The surface this nanobody covers on a YqaI-like protein from Paenibacillaceae is a patchwork of strands, loops and short stretches of helix, with acidic side chains scattered among hydrophobic ones.

Target sequence: MSVKIAIVEKKLSGEMKTIHEAIWNDTQISALDHANYLLVDGQEYEMLEGRLNVNSGLLEILVAAVIEDRETNKTEAD

Starting nanobody: DVQLVESGGGLVQAGGSLRLSCAASGFTSDNYSSYWGRQAPGKGREWVSGIYFPGGRIAYASSVKGRFTISRDNAKNTLYLQMNNLKPEDTALYYCARREKPPGSRFATEYWGQGTQVTVSS

Here is the predicted structure of the unmutated complex.
């Protein structure tokens, strides 16, 4: 089974931007249960919600960027 | 019953410093990320800095990097933002936010505080 997906960035400003589109199989969809983040072109995003368009069959995965303006990451002591 | 309460805002002259606090209560998950955002009058919300699960990775917006420092005290359930060399363009309502995944969910739930006002005069 395959599903059309779009990864849609929800910016803090309220703007929505599609950052990736693909057709995924069941294994790829199931992998979402094991991910804390999605990587798109080397940038990390947290998953916020899924929206299924029943007319088109498109599954939108709404995400928020870990770094909106792509600054370098630093780790504070764990 | 979850709550995020910001404090530490105020009026400060350009070049000055403030330390913001965000006290968290009622949260039960260890799987969470926290961040500071801000909103100036008549403008959209802007992400400022965050500490992200797993591993406590820290990130800053380019506009504040080198001037602001995010930290947390897990024993006090408190997130901090040390703001140095403040500029008039830093004037905004500063709010903390927390994203956590409930057990059995692939999606994060986002919680926000009401904010604390920072006003920087020239």
């Amino acid at each position: 089974m395959s599903v059309k997906i779009a990864i849609v960035e929800k910016k803090l400003s309220g703007e929505m931007k599609t950052i990736h589109e693909a057709i995924w199989n069941d294994t790829q969809i199931s992998a979402l249960d094991h991910a804390n983040y999605l990587l798109v072109d080397g940038q990390e995003y947290e998953m916020l919600e899924g929206r299924l368009n029943v007319n088109s069959g498109l599954l939108e995965i709404l995400v928020a960027a870990v770094i909106e303006d792509r600054e370098t990451n630093k780790t504070e002591a764990d | 019953d979850v709550q995020l309460v910001e404090s530490g805002g105020g009026l400060v002259q350009a070049g000055g410093s403030l330390r913001l606090s965000c006290a968290a209560s009622g949260f039960t998950s260890d799987n969470y990320s926290s961040y500071w955002g801000r909103q100036a009058p008549g403008k959209g919300r802007e992400w400022v800095s965050g500490i992200y699960f797993p591993g406590g990775r820290i990130a800053y917006a380019s506009s504040v990097k080198g001037r602001f420092t995010i930290s947390r005290d897990n024993a006090k359930n408190t997130l901090y933002l040390q703001m140095n060399n403040l500029k008039p363009e830093d004037t905004a309502l500063y709010y903390c936010a927390r994203r956590e995944k409930p057990p059995g969910s692939r999606f994060a739930t986002e919680y926000w505080g009401q904010g604390t006002q920072v006003t920087v005069s020239s």

Every structure and outcome here is a computer's prediction, not a lab measurement. Numbering runs sequentially along each chain rather than following an antibody scheme. All mutations are in the binder, and each variant is built on the running best, initially the starting nanobody.

Problem: G56Y puts a tyrosine in CDR2, where the glycine shares a backbone hydrogen bond with target E76. Where does this variant stand relative to the running best?

Solution: It is predicted to fall behind. The binder no longer finds a reliable placement, perhaps because tyrosine needs more room or resists a backbone shape that glycine allows.

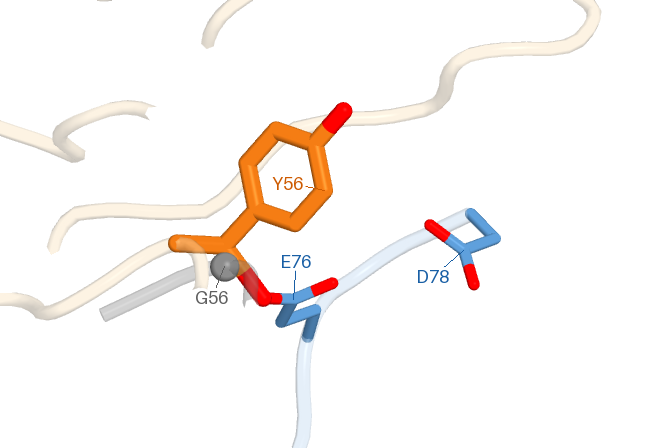
G56Y near target E76 and D78, with the old side chain in gray, the new one in orange and target residues in blue. The close-ups each come from a single predicted structure, whose polar contacts are dashed; the discussion ignores those that don't recur across predictions.

Problem: S33K+R99L changes a CDR1 serine that hydrogen-bonds to target Y37 and E46, and a CDR3 arginine that forms a salt bridge with that same E46. Is it an upgrade?

Solution: No, it's a predicted downgrade, with no dependable model of the complex. Disturbing two partners of target E46 is a plausible cause, though their effects can't be separated.

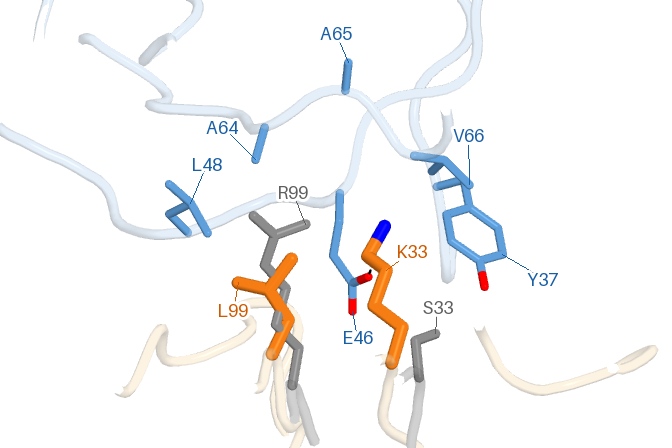
S33K+R99L with nearby target residues, including Y37, E46 and L48.

Problem: R106P replaces a CDR3 arginine that rests on target L32 and pairs with the charge of target D33. Does it weaken binding?

Solution: No, predicted binding looks about the same, and the running best stays. Proline settles against target M47, while binder I58 loses its contact with target E76 and binder K101 its bond to target A35. The new hydrophobic contact may offset the lost interactions.

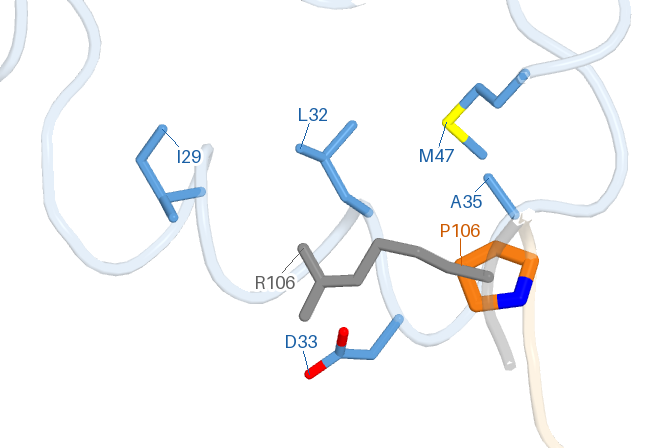
R106P among target residues including L32, D33 and M47.

Problem: Y35Q+F107K replaces two aromatics: the CDR1 tyrosine against target L12, and the CDR3 phenylalanine lying along the target strand from M47 to G50. Does this improve or worsen binding?

Solution: It worsens predicted binding and leaves the binder's position uncertain. Flexible polar side chains probably cover these patches less well than rings do, but either mutation could be responsible.

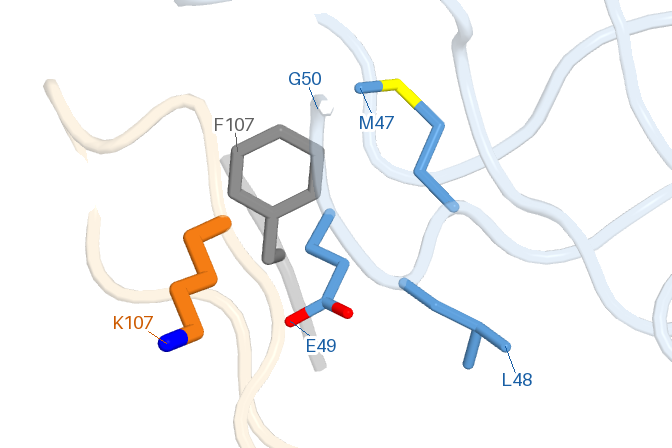
F107K beside target M47, L48, E49 and G50.

Problem: R99E reverses the charge of the arginine that leans on target E46 and forms a salt bridge with it. Where does this variant stand?

Solution: Far behind the running best in the prediction, with no trustworthy arrangement of the two chains. The likely reason is that an attraction to target E46 becomes a repulsion between two carboxylates.

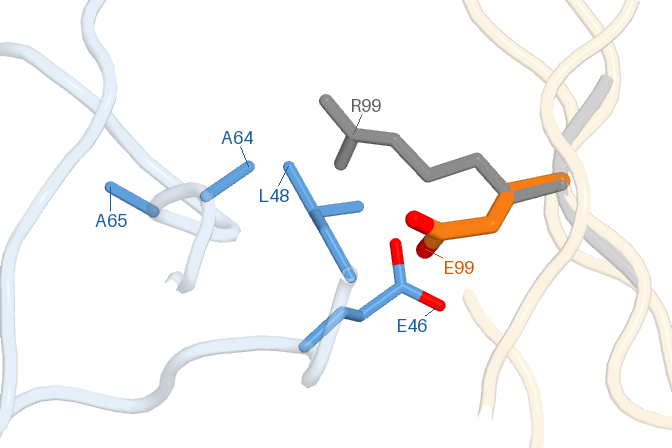
R99E laid onto the earlier design's pose, near target E46, L48, A64 and A65.

Problem: Y35F+R106P removes the hydroxyl from the ring on target L12 and again puts proline in place of the arginine beside target L32 and D33. Is the pair an upgrade?

Solution: Yes, it's a predicted upgrade, and both mutations enter the running best. F35 stays on target L12, P106 meets target L32 and M47, and binder K101 gains a hydrogen bond to the backbone of target N36. Since R106P alone is neutral, the gain seems to need Y35F, alone or in combination. A purely hydrophobic ring may suit the leucine better.

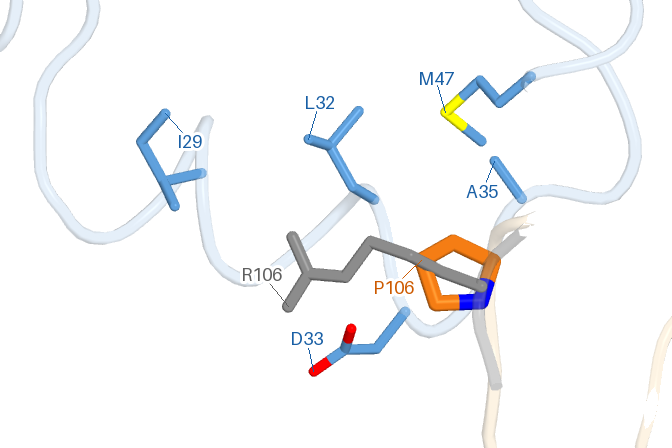
R106P with target I29, L32, D33, A35 and M47.

Problem: S33P+F107W puts proline at a serine that now only grazes target E46, and enlarges the ring on target M47 through G50. Does it weaken binding?

Solution: Yes, it is predicted to, and no convincing complex emerges. Proline could distort CDR1, or tryptophan could be too bulky for the strand.

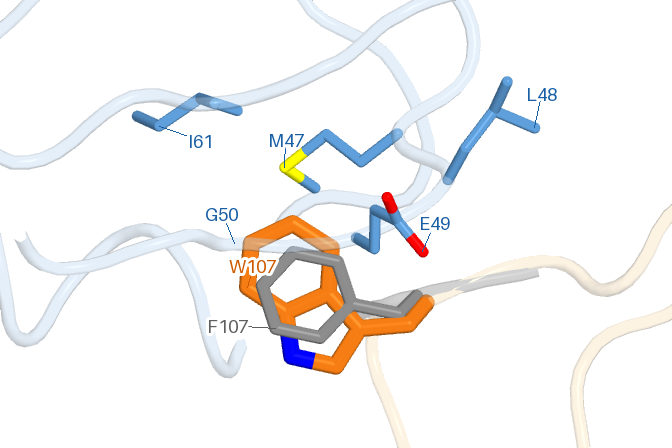
F107W beside target M47 through G50 and I61.

Problem: A59G+A108L trims a CDR2 alanine that sits on target I67 and enlarges a CDR3 alanine whose backbone bonds to that of target M47. Does this improve or worsen binding?

Solution: It improves predicted binding, and both mutations carry forward. L108 keeps the backbone bond and adds packing against target E46, while G59 just brushes target I67, E68 and D69. Binder Y52 gains contact with target E46 and a hydrogen bond to the backbone of target I67, and binder I58 pairs backbones with target D69. Losing the methyl may let CDR2 fit more closely, though this variant alone can't assign credit.

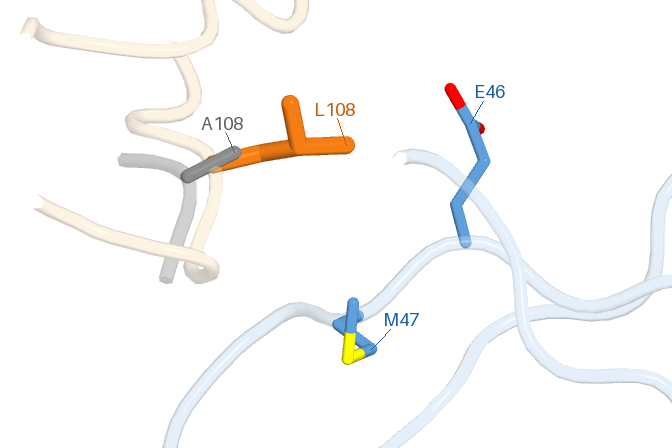
A108L next to target E46 and M47.

Problem: G55D adds an acid at a CDR2 position with no lasting target contact. Where does it stand against the running best?

Solution: Ahead, by prediction, so D55 is kept. The aspartate makes no stable contact either. Binder F53 gains packing against target N36, and binder I58 loses a hydrogen bond to target N73. These contacts don't clearly explain the gain, which might come from loop shape.

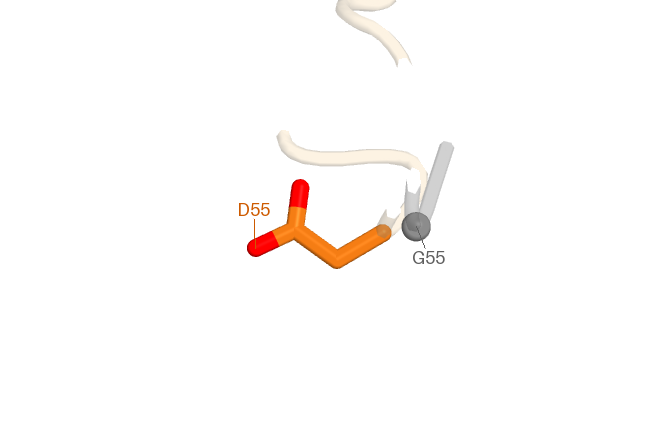
G55D, with no target residue close enough to be drawn.

Problem: R57Y+I58D changes two CDR2 neighbors. The arginine forms salt bridges with target E44 and E68, while the isoleucine pairs backbones with target D69 and touches target N73. Is this an upgrade?

Solution: No, it's a large predicted downgrade. The binder shifts, leaving Y57 against target E44 and D58 scarcely reaching target I67. Binder K65 also loses its salt bridge to target D69. Removing a positive charge and adding a negative one probably suits this acidic patch poorly.

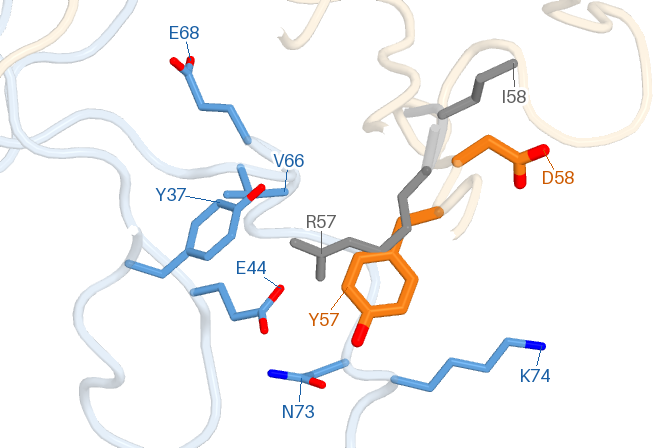
R57Y+I58D among target residues including E44, E68 and N73.

Problem: S33H+R57Y puts rings in place of the serine hydrogen-bonded to target E46 and the arginine bridging target E44 and E68. Does it weaken binding?

Solution: Yes, predicted binding drops sharply, and the binder can't be placed with confidence. Both mutations disturb partners of target glutamates, so either could contribute.

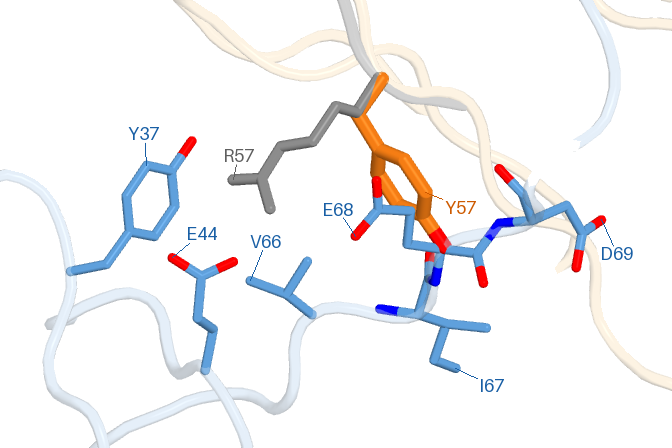
R57Y laid onto the earlier design's pose, near target residues including Y37, E44 and E68.

Problem: G59A restores the methyl group where glycine skims target I67, E68 and D69. Does it improve or worsen binding?

Solution: It greatly worsens predicted binding. Alanine rests on target I67 again, but binder Y52 loses its hydrogen bond to that residue's backbone, and binder R45 loses its backbone bond with target S13. This reversal isolates the value of G59: even a methyl seems to hold the chains apart enough to cost hydrogen bonds elsewhere.

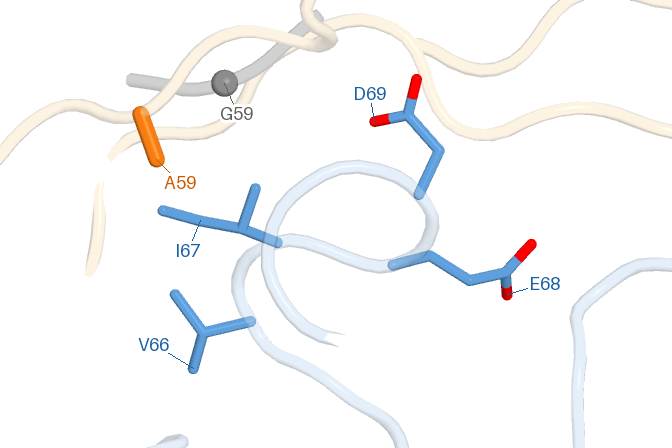
G59A beside target V66, I67, E68 and D69.

Problem: F53Y+E110I adds a hydroxyl to a CDR2 residue that touches target N36 and bonds through its backbone to target Y37, and replaces a CDR3 glutamate with no regular partner on the target. Where does this variant stand?

Solution: Behind the running best, as computed. Y53 keeps both contacts, I110 lightly touches target L48, and binder N31 gains a hydrogen bond to target N36. Nothing in these contacts accounts for the decline.

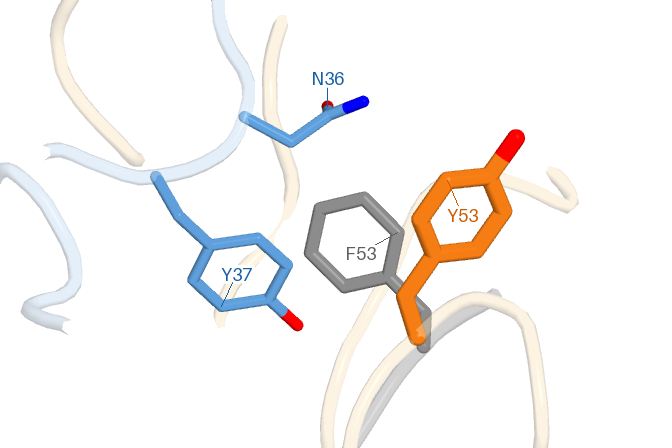
F53Y next to target N36 and Y37.

Problem: G59K+F107K installs lysines at the glycine skirting target I67 through D69 and the phenylalanine covering target M47 through G50. Is it an upgrade?

Solution: No, it's a steep predicted downgrade, without a credible bound arrangement. Both sites have target acids nearby, but lysine probably crowds the first and lacks the flat hydrophobic face that suits the second. Their shares of the loss are unknown.

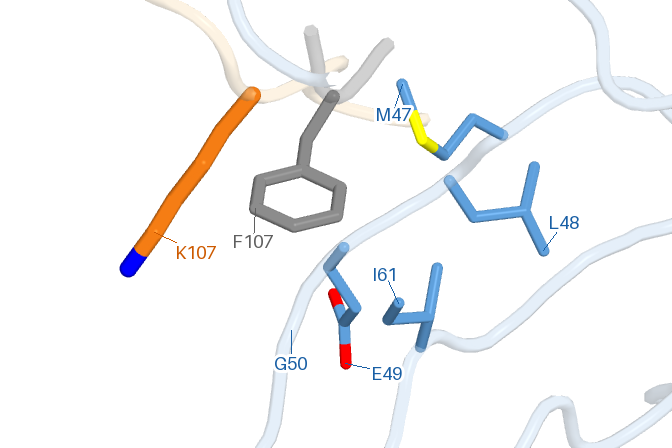
F107K near target M47 through G50 and I61.

Problem: T109K puts lysine at a CDR3 threonine that makes no consistent target contact. Does it weaken binding?

Solution: No, it strengthens predicted binding and joins the running best. The lysine has no steady partner either, but over in CDR2, binder R57 now touches target N73 and the backbone of binder I58 hydrogen-bonds to it. Long-range attraction to the acidic target or a change in loop shape might help, though the link is unclear.

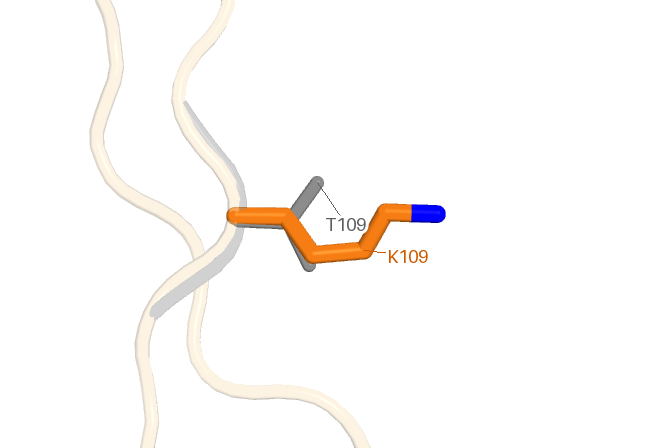
T109K, with no target residue near enough to show.

Problem: F107D swaps the ring lying along target M47 through G50 for a short acid. Does that improve or worsen binding?

Solution: It worsens predicted binding severely, and the binder has no well-defined position. Here the change at 107 stands alone. Aspartate likely gives up the ring's broad packing, is costly to pull out of water, and may repel target E49.

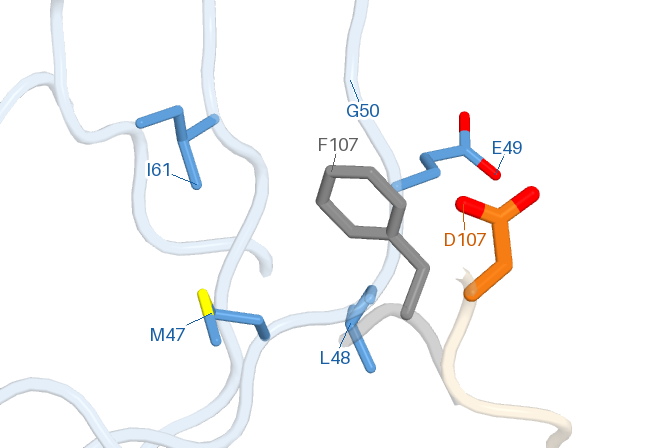
F107D with target M47 through G50 and I61.

Problem: P102R replaces a CDR3 proline that has no persistent contact with the target. Where does this variant stand?

Solution: About level in the prediction, so the running best keeps its proline. The arginine finds no partner, and binder R57 loses its packing against target N73. Extra positive charge is apparently not enough in itself.

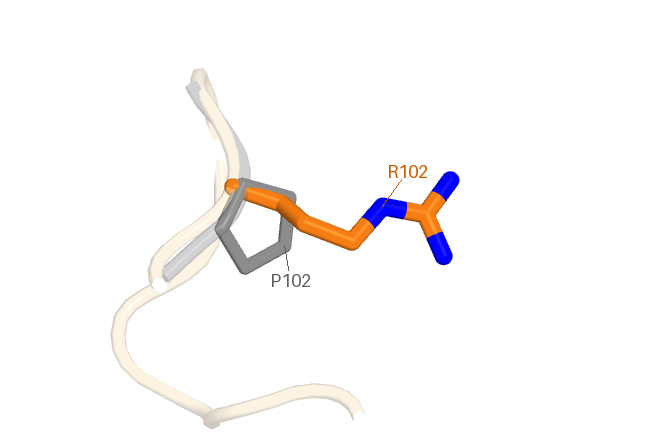
P102R, with no target residue within drawing range.

Problem: R57Y, now by itself, replaces the arginine that forms salt bridges with target E44 and E68 and lies against target E68 and N73. Is it an upgrade?

Solution: No, it's a major predicted downgrade. Tyrosine holds no lasting contact, and binder I58 loses its bond to target N73. A neutral ring presumably can't replace a positive charge between two glutamates, which fits the large losses in both paired variants containing R57Y.

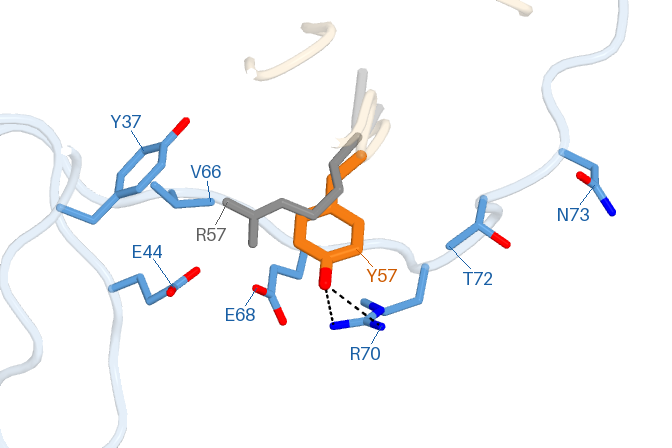
R57Y among target residues including E44, E68 and N73.

Problem: S105N exchanges a CDR3 serine with no stable target contact for a somewhat larger polar residue. Does it weaken binding?

Solution: No, modelled binding looks unaffected, and the mutation isn't kept. Asparagine also stays clear of the target, which probably explains the indifference, although binder K101 gains contact with target N36.

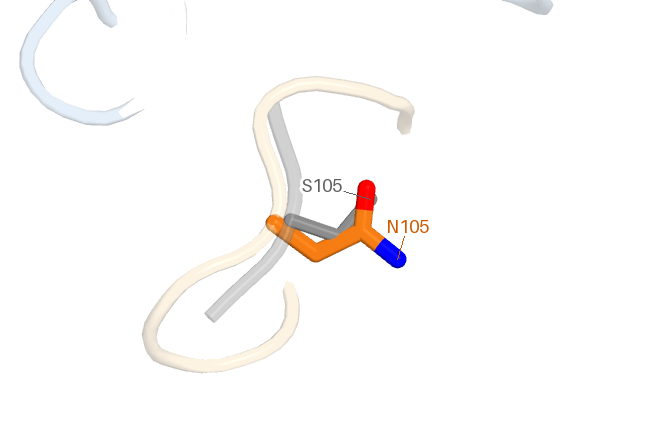
S105N, with no target residue close enough to appear.

The overall best design is Y35F+G55D+A59G+R106P+A108L+T109K. It is predicted to bind far better than the starting nanobody, with a confidently modelled interface.

Final sequence: DVQLVESGGGLVQAGGSLRLSCAASGFTSDNYSSFWGRQAPGKGREWVSGIYFPDGRIGYASSVKGRFTISRDNAKNTLYLQMNNLKPEDTALYYCARREKPPGSPFLKEYWGQGTQVTVSS

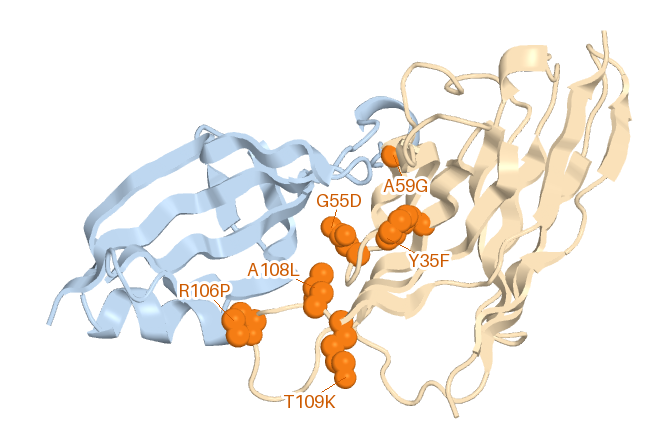
The whole final complex, with the target in pale blue, the binder in pale orange and side chains that differ from the start as orange spheres.

What does this target want from a binder? The predictions favor positive charges placed directly against its acids: binder R57 between target E44 and E68, and binder R99 at target E46. Binder S33 also hydrogen-bonds to that glutamate, and every variant replacing it falls behind, though always alongside another mutation.

They also favor hydrophobic cover at two sites. Binder F107 lies along target M47 through G50, flanked by P106 and L108, whose own benefits are unproven. Binder F35 joins framework R45, W47 and W112 around target L12. In CDR2, the preference is for glycine at 59, apparently so that binder Y52 can reach the backbone of target I67 while binder I58 pairs with target D69. Binder D55 and K109 help without steady contacts, for reasons that remain uncertain.

The changes to avoid, according to these predictions, are an acid at binder position 99 or 107, trading the charge of R57 for a neutral ring, and even a small side chain at 59.